Side-chain changes in a nanobody directed at a RelE/ParE family toxin

The target was a type II toxin-antitoxin system toxin of the RelE/ParE family, from Streptomycetaceae, possibly represented by a single domain. Its site combined a stretch of strand with neighbouring helical and loop segments, and presented aliphatic side chains bordered by acidic ones. All structures and outcomes below came from computational prediction, and none was measured experimentally.

Target sequence: MYALKYDATIAAVWDSLPPSVSARLSDVLASACTDPFTVTVPYGEDDGIMRMLVLDEVLVVIYLGHQTKTLHIYQIDYLG

Starting nanobody sequence: EVQLVESGGGLVQAGGSLRLSCVASGIDVSKTLIAWYRQPPGNERDWVATIFRSNIGYADSVKGRFTVSRDNAKNTLYLQMNSLEPEDTATYYCWDQNRNIWGQGTLVTVSS

This is the structural model for those sequences.
């Protein structure tokens, strides 16, 4: 199980999302921490590190630290 | 109800081309991450290509040979496969990432 990591910039974007979208994002990221490859696709090259998922109108890019067992949110875009 | 239906598979000689279609209903393909996967005989499903808005990605094994595209008016995705090789033989699926829904698949057989 991967530990979720994100900085203050990501936290601000997450807090600015509509409440129902923010709640669903939390659920999807929890699923990604359990099994990141099942719920994401490669972002860019298929290197097993940069991954992407889409939830309704939110695009999330993450990167994985396999040795540290960490899942880092790199980018959140609200497209709605 | 969300449904994905693949078509366009068949038997083709090495070096040939095929275009696969994935017709969606119950979702809007312009707002949904849809990916193409393939399952070679006796193997696991492998990622092939992804399309979501301006984000397009390909597996290394298909780059330069396969092109994914979307027709929003028909709510359909396409996978144009050129320069086919026997190693491309597989059942091809489209996948709705958000809902974890798969199509029934379409079989592509590439003969040498």
């Amino acid at each position: 199980m991967y530990a979720l990591k994100y900085d203050a910039t990501i936290a601000a974007v997450w807090d600015s999302l509509p409440p129902s979208v923010s709640a669903r994002l939390s659920d999807v990221l929890a699923s990604a921490c359990t099994d990141p490859f099942t719920v994401t696709v490669p972002y860019g090259e298929d290197d097993g590190i940069m991954r992407m998922l889409v939830l309704d109108e939110v695009l999330v890019v993450i990167y994985l630290g396999h040795q540290t067992k960490t899942l880092h949110i790199y980018q959140i875009d609200y497209l709605g | 109800e969300v449904q994905l239906v693949e078509s366009g598979g068949g038997l083709v000689q090495a070096g040939g081309s095929l275009r696969l279609s994935c017709v969606a209903s119950g979702i809007d393909v312009s707002k949904t991450l849809i990916a193409w996967y393939r399952q070679p005989p006796g193997n696991e499903r492998d990622w092939v290509a992804t399309i979501f808005r301006s984000n397009i990605g390909y597996a290394d094994s298909v780059k330069g040979r396969f092109t994914v595209s979307r027709d929003n008016a028909k709510n359909t995705l396409y996978l144009q496969m050129n320069s086919l090789e026997p190693e491309d033989t597989a059942t091809y699926y489209c996948w709705d990432q958000n809902r974890n829904i798969w199509g029934q698949g379409t079989l592509v057989t590439v003969s040498s």

Residues are numbered sequentially along each chain, without an antibody numbering scheme. In the starting model, the binder's L33 (CDR1), T50 (CDR2) and W95 (CDR3) gathered around target V41, while its framework W47 rested on target P42 and D46. Binder F52 and R53 (CDR2) reached target L79, and binder Q97 and N98 (CDR3) lay along the target strand from L53 to L55. Each design was built on, and compared with, the best so far, termed the template.

The first design, F52L, was predicted to be severely damaging. The binder's phenylalanine had lain against target V54, L59 and L79, whereas the leucine variant could not be placed reliably on the target. Leucine is also hydrophobic, so this patch probably required the breadth of an aromatic ring.

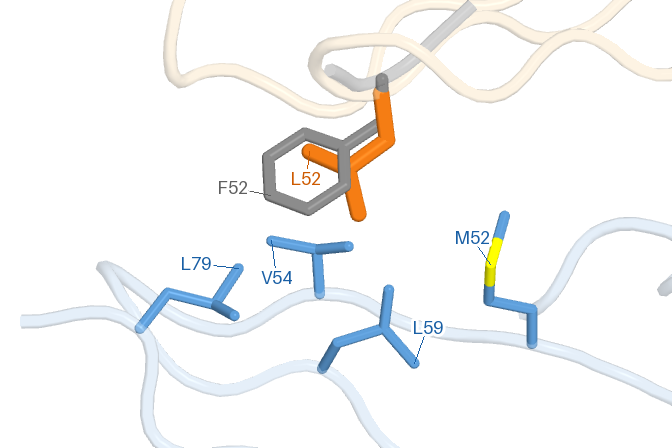
F52L laid onto the template's pose near target M52, V54, L59 and L79, with the old side chain gray, the new one orange and target residues blue. Only one of the repeated predictions is pictured each time, with dashes for its possible hydrogen bonds; the text counts only contacts that most of the models share.

The combination of L33Y, R53K and N55D came out behind in the prediction, and its pose was uncertain. Binder L33 had contacted target V41 and V54, R53 had leaned on target L79, and N55 had only grazed target Y43, M52 and L59. Crowding by tyrosine, the shorter lysine or a negative charge near nonpolar residues could each have contributed.

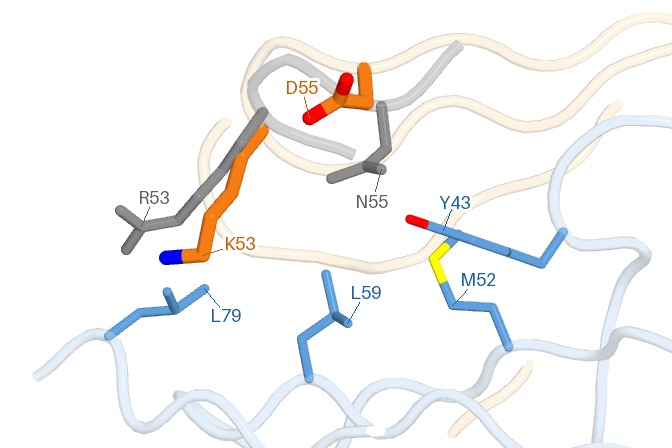
N55D and R53K laid onto the template's pose, with target Y43, M52, L59 and L79.

Made alone, R53K was expected to hurt greatly. No dependable pose remained in place of the arginine's contact with target L79. Since lysine preserved the charge, arginine's length and flat guanidinium group appeared to matter. The contacts did not explain why this change fared worse alone than in the preceding combination.

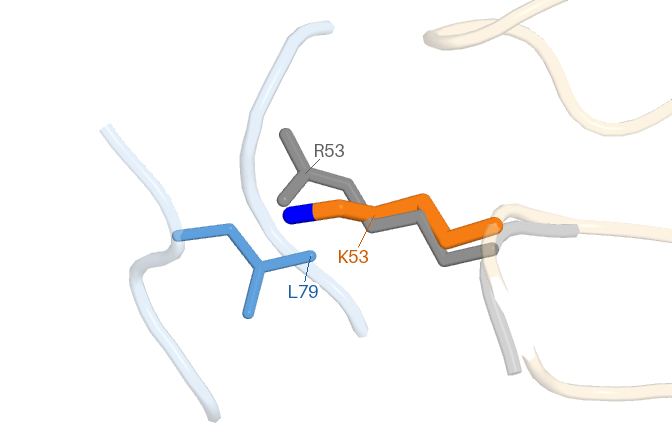
R53K laid onto the template's pose, beside target L79.

T50G fell far behind in the prediction. The binder's threonine had sat against target V41, and with glycine the complex became uncertain. Removing the side chain plausibly left a gap beside the valine and loosened the backbone at the base of CDR2.

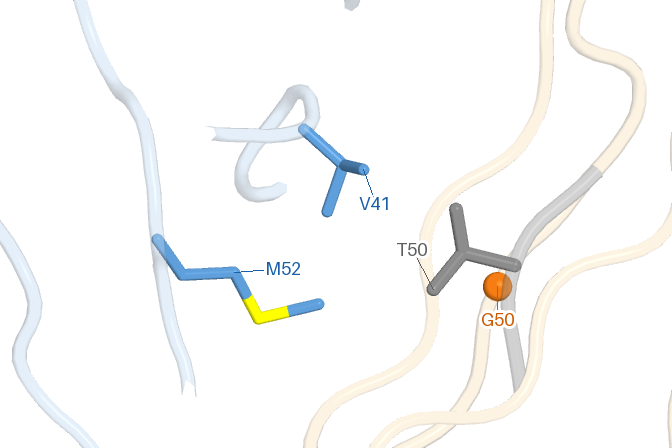
T50G, with target V41 and M52.

Pairing T50N with N55S was also predicted to be highly damaging and gave no trustworthy arrangement. Asparagine lacks the branched shape and methyl group that threonine had offered target V41, which made position 50 the likelier cause, although the light contacts of binder N55 were disturbed too. The starting sequence remained the template.

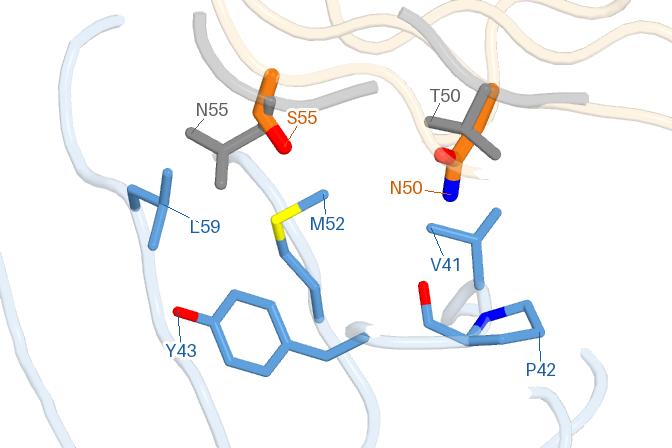
T50N and N55S laid onto the template's pose, with target V41, P42, Y43, M52 and L59.

Together, K31R, S54D and N98A were predicted to be advantageous, and all three entered the template. In CDR1, binder K31 had merely brushed target D56, whereas the arginine formed a salt bridge with target E57. Binder position 54 had no lasting contact before or after. The alanine at 98 gave up the asparagine's packing on target L55 for a faint contact with target V54, and binder W95 gained target T38. The charge pair was a plausible source of the gain, but this design could not separate the changes.

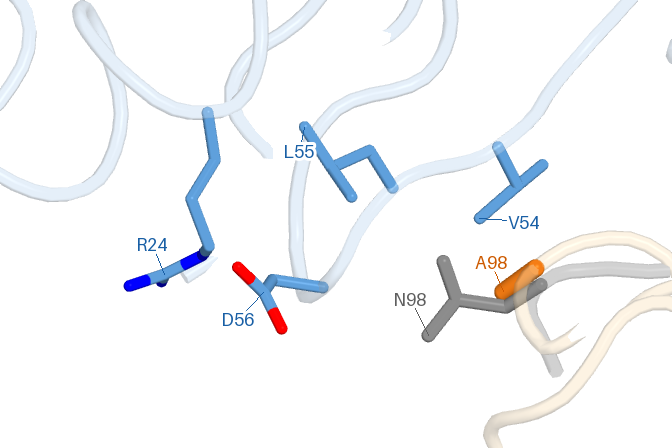
N98A, with target R24, V54, L55 and D56.

N55Y with A98Y was predicted to be tolerated, finishing about level with the template, which was retained. Binder N55 had scarcely reached target L59, while the tyrosine packed against target Y43 and M52 and hydrogen-bonded to the backbone of target G44. Binder Y98 replaced the alanine's faint contact with packing on target V28 and L55. The added contacts brought no net benefit, perhaps because one change offset the other.

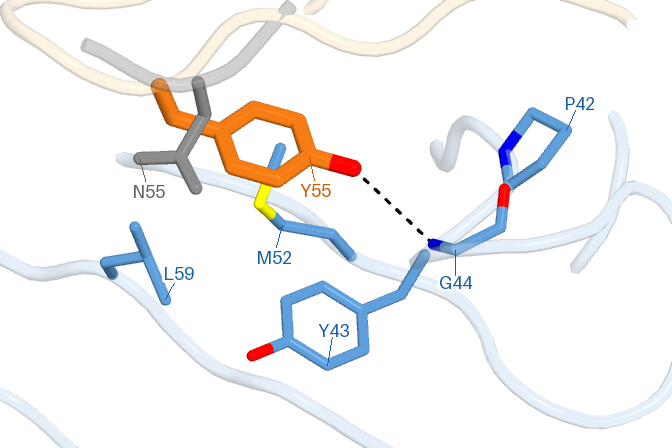
N55Y, with target P42, Y43, G44, M52 and L59.

A design carrying L33F, F52L and R53K was expected to hurt substantially. Its binding mode was unresolved, putting in doubt the binder's packing on target V41, V54, L59 and L79, along with the salt bridge that binder R53 now made to target E57. F52L and R53K had each been damaging alone, so little could be concluded about L33F.

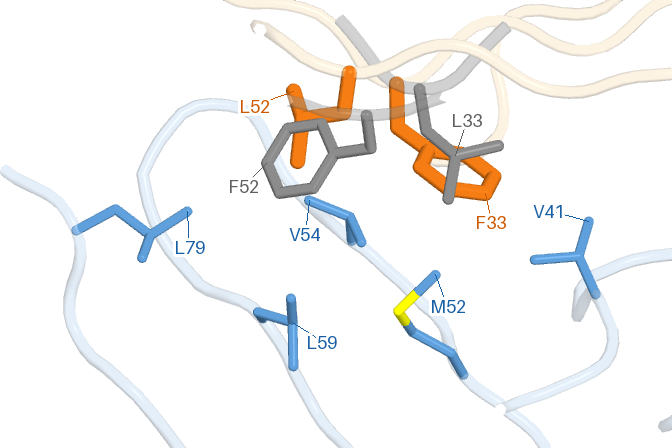
L33F and F52L, with target V41, M52, V54, L59 and L79.

With F52R, R53K and Q97I, the design came out far behind in the prediction and had no well-defined pose. Arginine brought a charge to the nonpolar patch that binder F52 had covered, and lysine again displaced R53. Binder Q97 had packed along target L53 and V54 and hydrogen-bonded to the V54 backbone, a bond that an isoleucine side chain cannot make. Any of these might have been responsible.

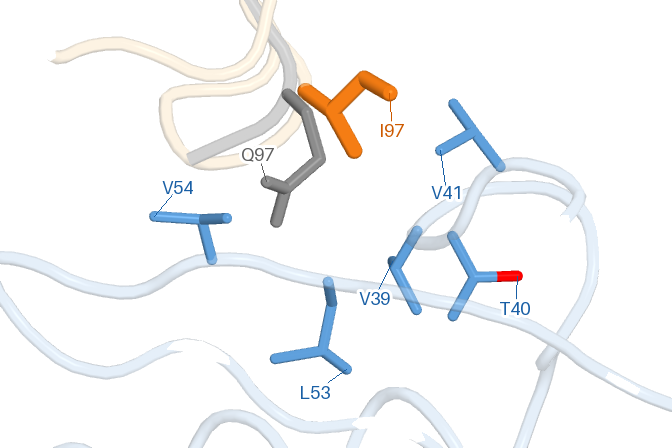
Q97I laid onto the template's pose, with target V39, T40, V41, L53 and V54.

R31P was predicted to be damaging. The binder's salt bridge to target E57 disappeared, and proline made no persistent contact instead. This supported a role for positive charge at the acidic rim, though proline may also have constrained CDR1.

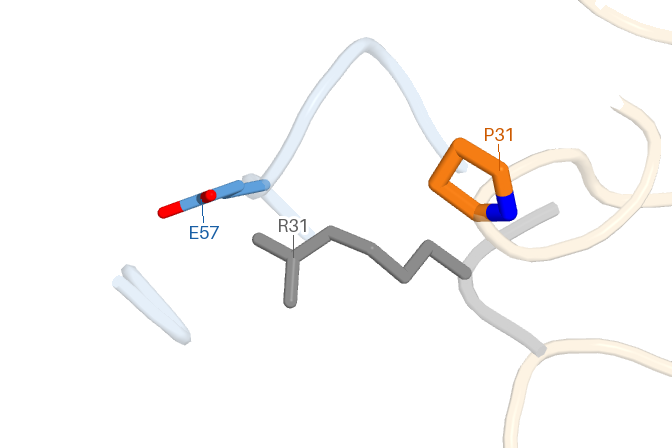
R31P, with target E57.

D28T combined with N55Y came out ahead in the prediction, and both were carried forward. Binder position 28, in CDR1, held no stable contact as either residue. The tyrosine again exchanged a marginal contact with target L59 for packing on target Y43 and M52 and a hydrogen bond to the target's G44 backbone. Its ring and hydroxyl suited this partly nonpolar, partly polar surface. The contrast with the earlier pairing suggested that A98Y had carried a cost or that D28T helped indirectly.

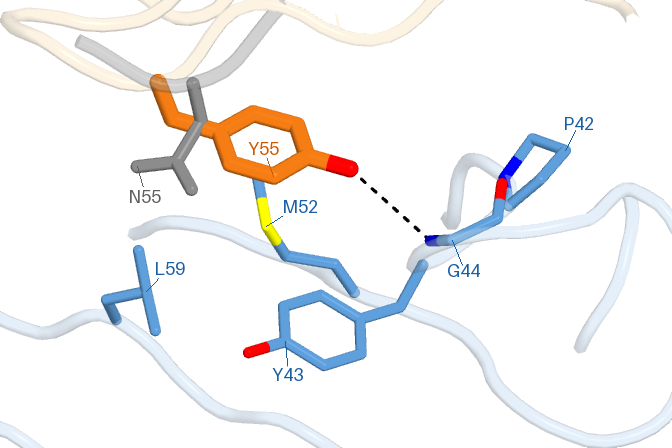
N55Y, with target P42, Y43, G44, M52 and L59.

Introducing R31L and Y55D was expected to hurt badly, and the binder could no longer be positioned with confidence. Binder R31 had no steady partner in this template, whereas Y55 engaged target Y43, G44 and M52. Replacing that ring with a short acid, near the target's own E45 and D46, was the more evident liability, although the lost charge at 31 may have added to it.

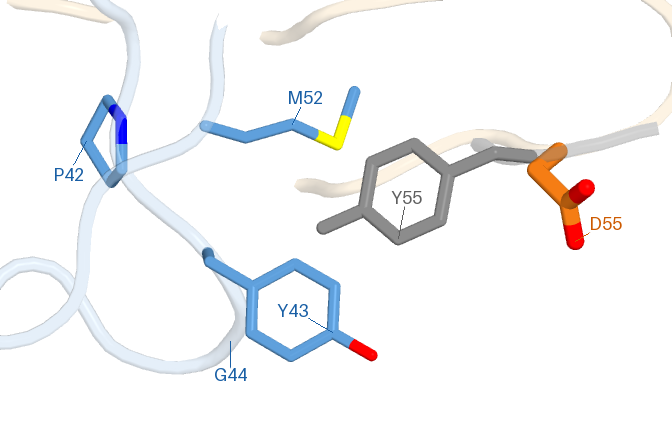
Y55D laid onto the template's pose, with target P42, Y43, G44 and M52.

The pair L33N and Q97V was predicted to be strongly damaging, leaving the pose undetermined. Binder L33 had packed on target V41 and V54, and Q97 had hydrogen-bonded to the backbone of target V39 and V54. The changes put a polar amide against nonpolar valines and a nonpolar side chain against polar backbone, and either mismatch could have accounted for the result.

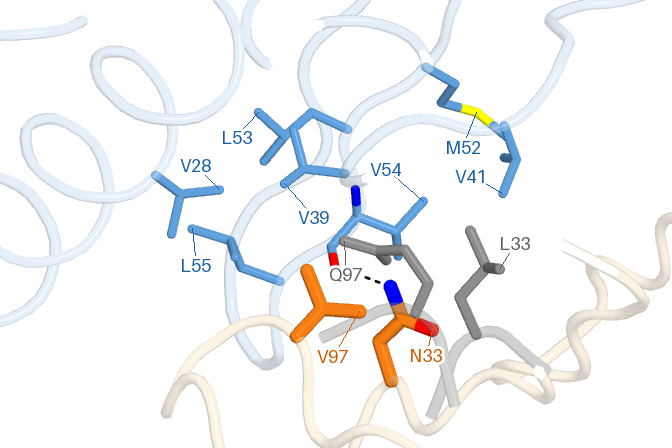
L33N and Q97V, with target V28, V39, V41, M52, L53, V54 and L55.

W95T was expected to help, and it became part of the template. The binder's tryptophan had covered target T38, V39 and V41, yet the threonine kept no regular contact. Binder Q97 instead gained hydrogen bonds to the backbone of target F37 and T38, relinquishing its packing on target L53 and its bond to the target's V54 backbone. Binder F52 lost target L59, and framework K63 gained a salt bridge with target E45. Removing the bulky ring apparently allowed the interface to settle differently.

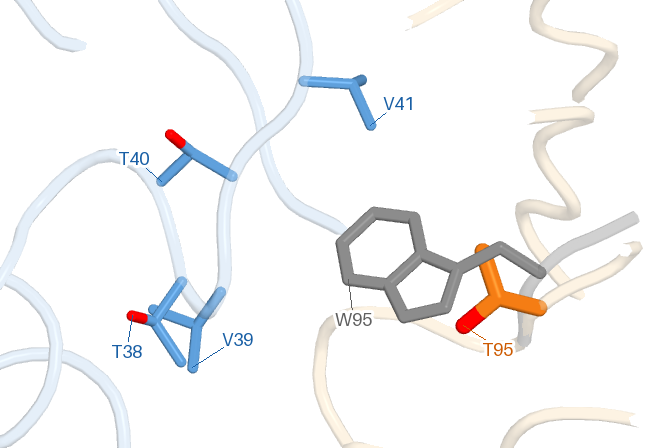
W95T, with target T38, V39, T40 and V41.

A98I came out well behind in the prediction, by a large margin. The binder's alanine had lightly touched target V28, V39, V54 and L55, and the isoleucine variant had no reliable placement. Because the larger tyrosine had been accommodated in an earlier template, size alone was an incomplete explanation. Branching close to the backbone, or less room after W95T, may have been the obstacle.

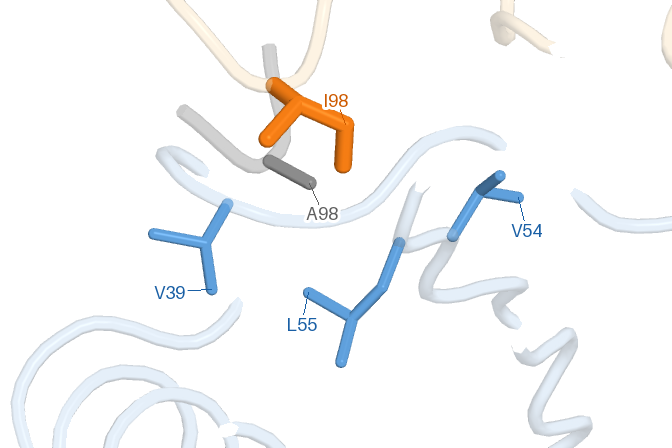
A98I, with target V39, V54 and L55.

F52Y together with G57N was predicted to be advantageous, and both were kept. The tyrosine preserved the binder's aromatic packing on target V54 and L79. In CDR2, where binder G57 had made no sustained contact, asparagine hydrogen-bonded to the backbone of target G44. Binder R53 regained its salt bridge to target E57, while that between binder K63 and target E45 was lost. The new hydrogen bond offered a reasonable explanation, but neither change was tested alone.

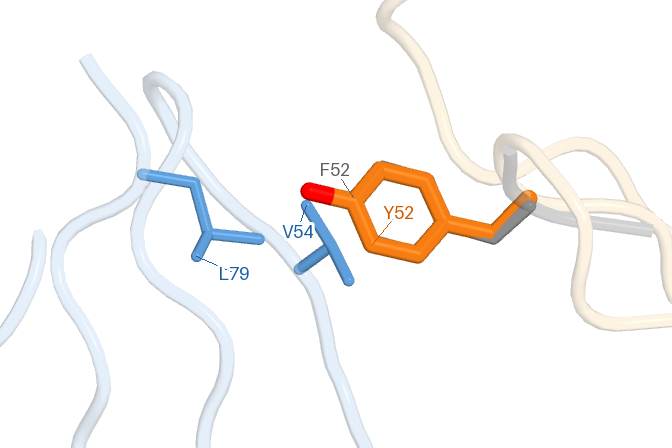
F52Y, with target V54 and L79.

This last design was the best overall. It carried D28T, K31R, F52Y, S54D, N55Y, G57N, W95T and N98A, came out far ahead of the starting nanobody in the prediction, and had a confidently modelled interface.

Final nanobody sequence: EVQLVESGGGLVQAGGSLRLSCVASGITVSRTLIAWYRQPPGNERDWVATIYRDYINYADSVKGRFTVSRDNAKNTLYLQMNSLEPEDTATYYCTDQARNIWGQGTLVTVSS

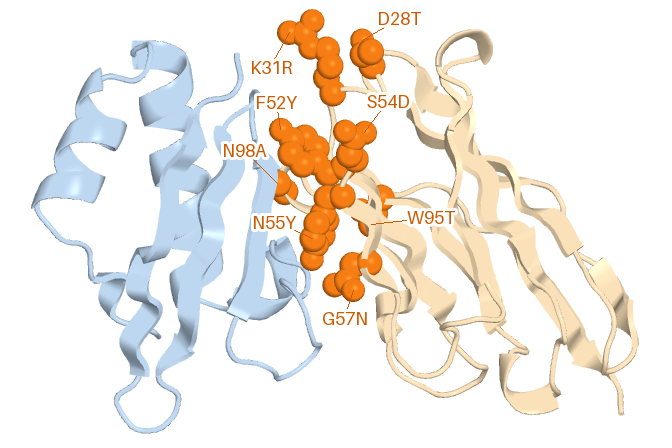
The final complex, with the target pale blue, the binder pale orange and side chains that differ from the start shown as orange spheres.

Overall, the predictions favored close nonpolar packing over target V41, M52, V54 and L79, supplied by binder L33, W47 and T50 and an aromatic ring at 52. At the acidic rim they favored arginine, with binder R31 and R53 paired to target E57, and R99 to target D56. Exposed target backbone was best met by polar groups, with binder Y55 and N57 bonding to G44, and binder Q97 to F37, T38 and T40. Small side chains suited the neighbouring CDR3 positions, namely threonine at 95 and an alanine at 98 that rested on target L55.

The clearest changes to avoid, each predicted to be damaging alone, were R31P, T50G, F52L, R53K and A98I. The predictions also disfavored replacing L33 or Q97 and placing aspartate at binder position 55, although that evidence came only from combined changes.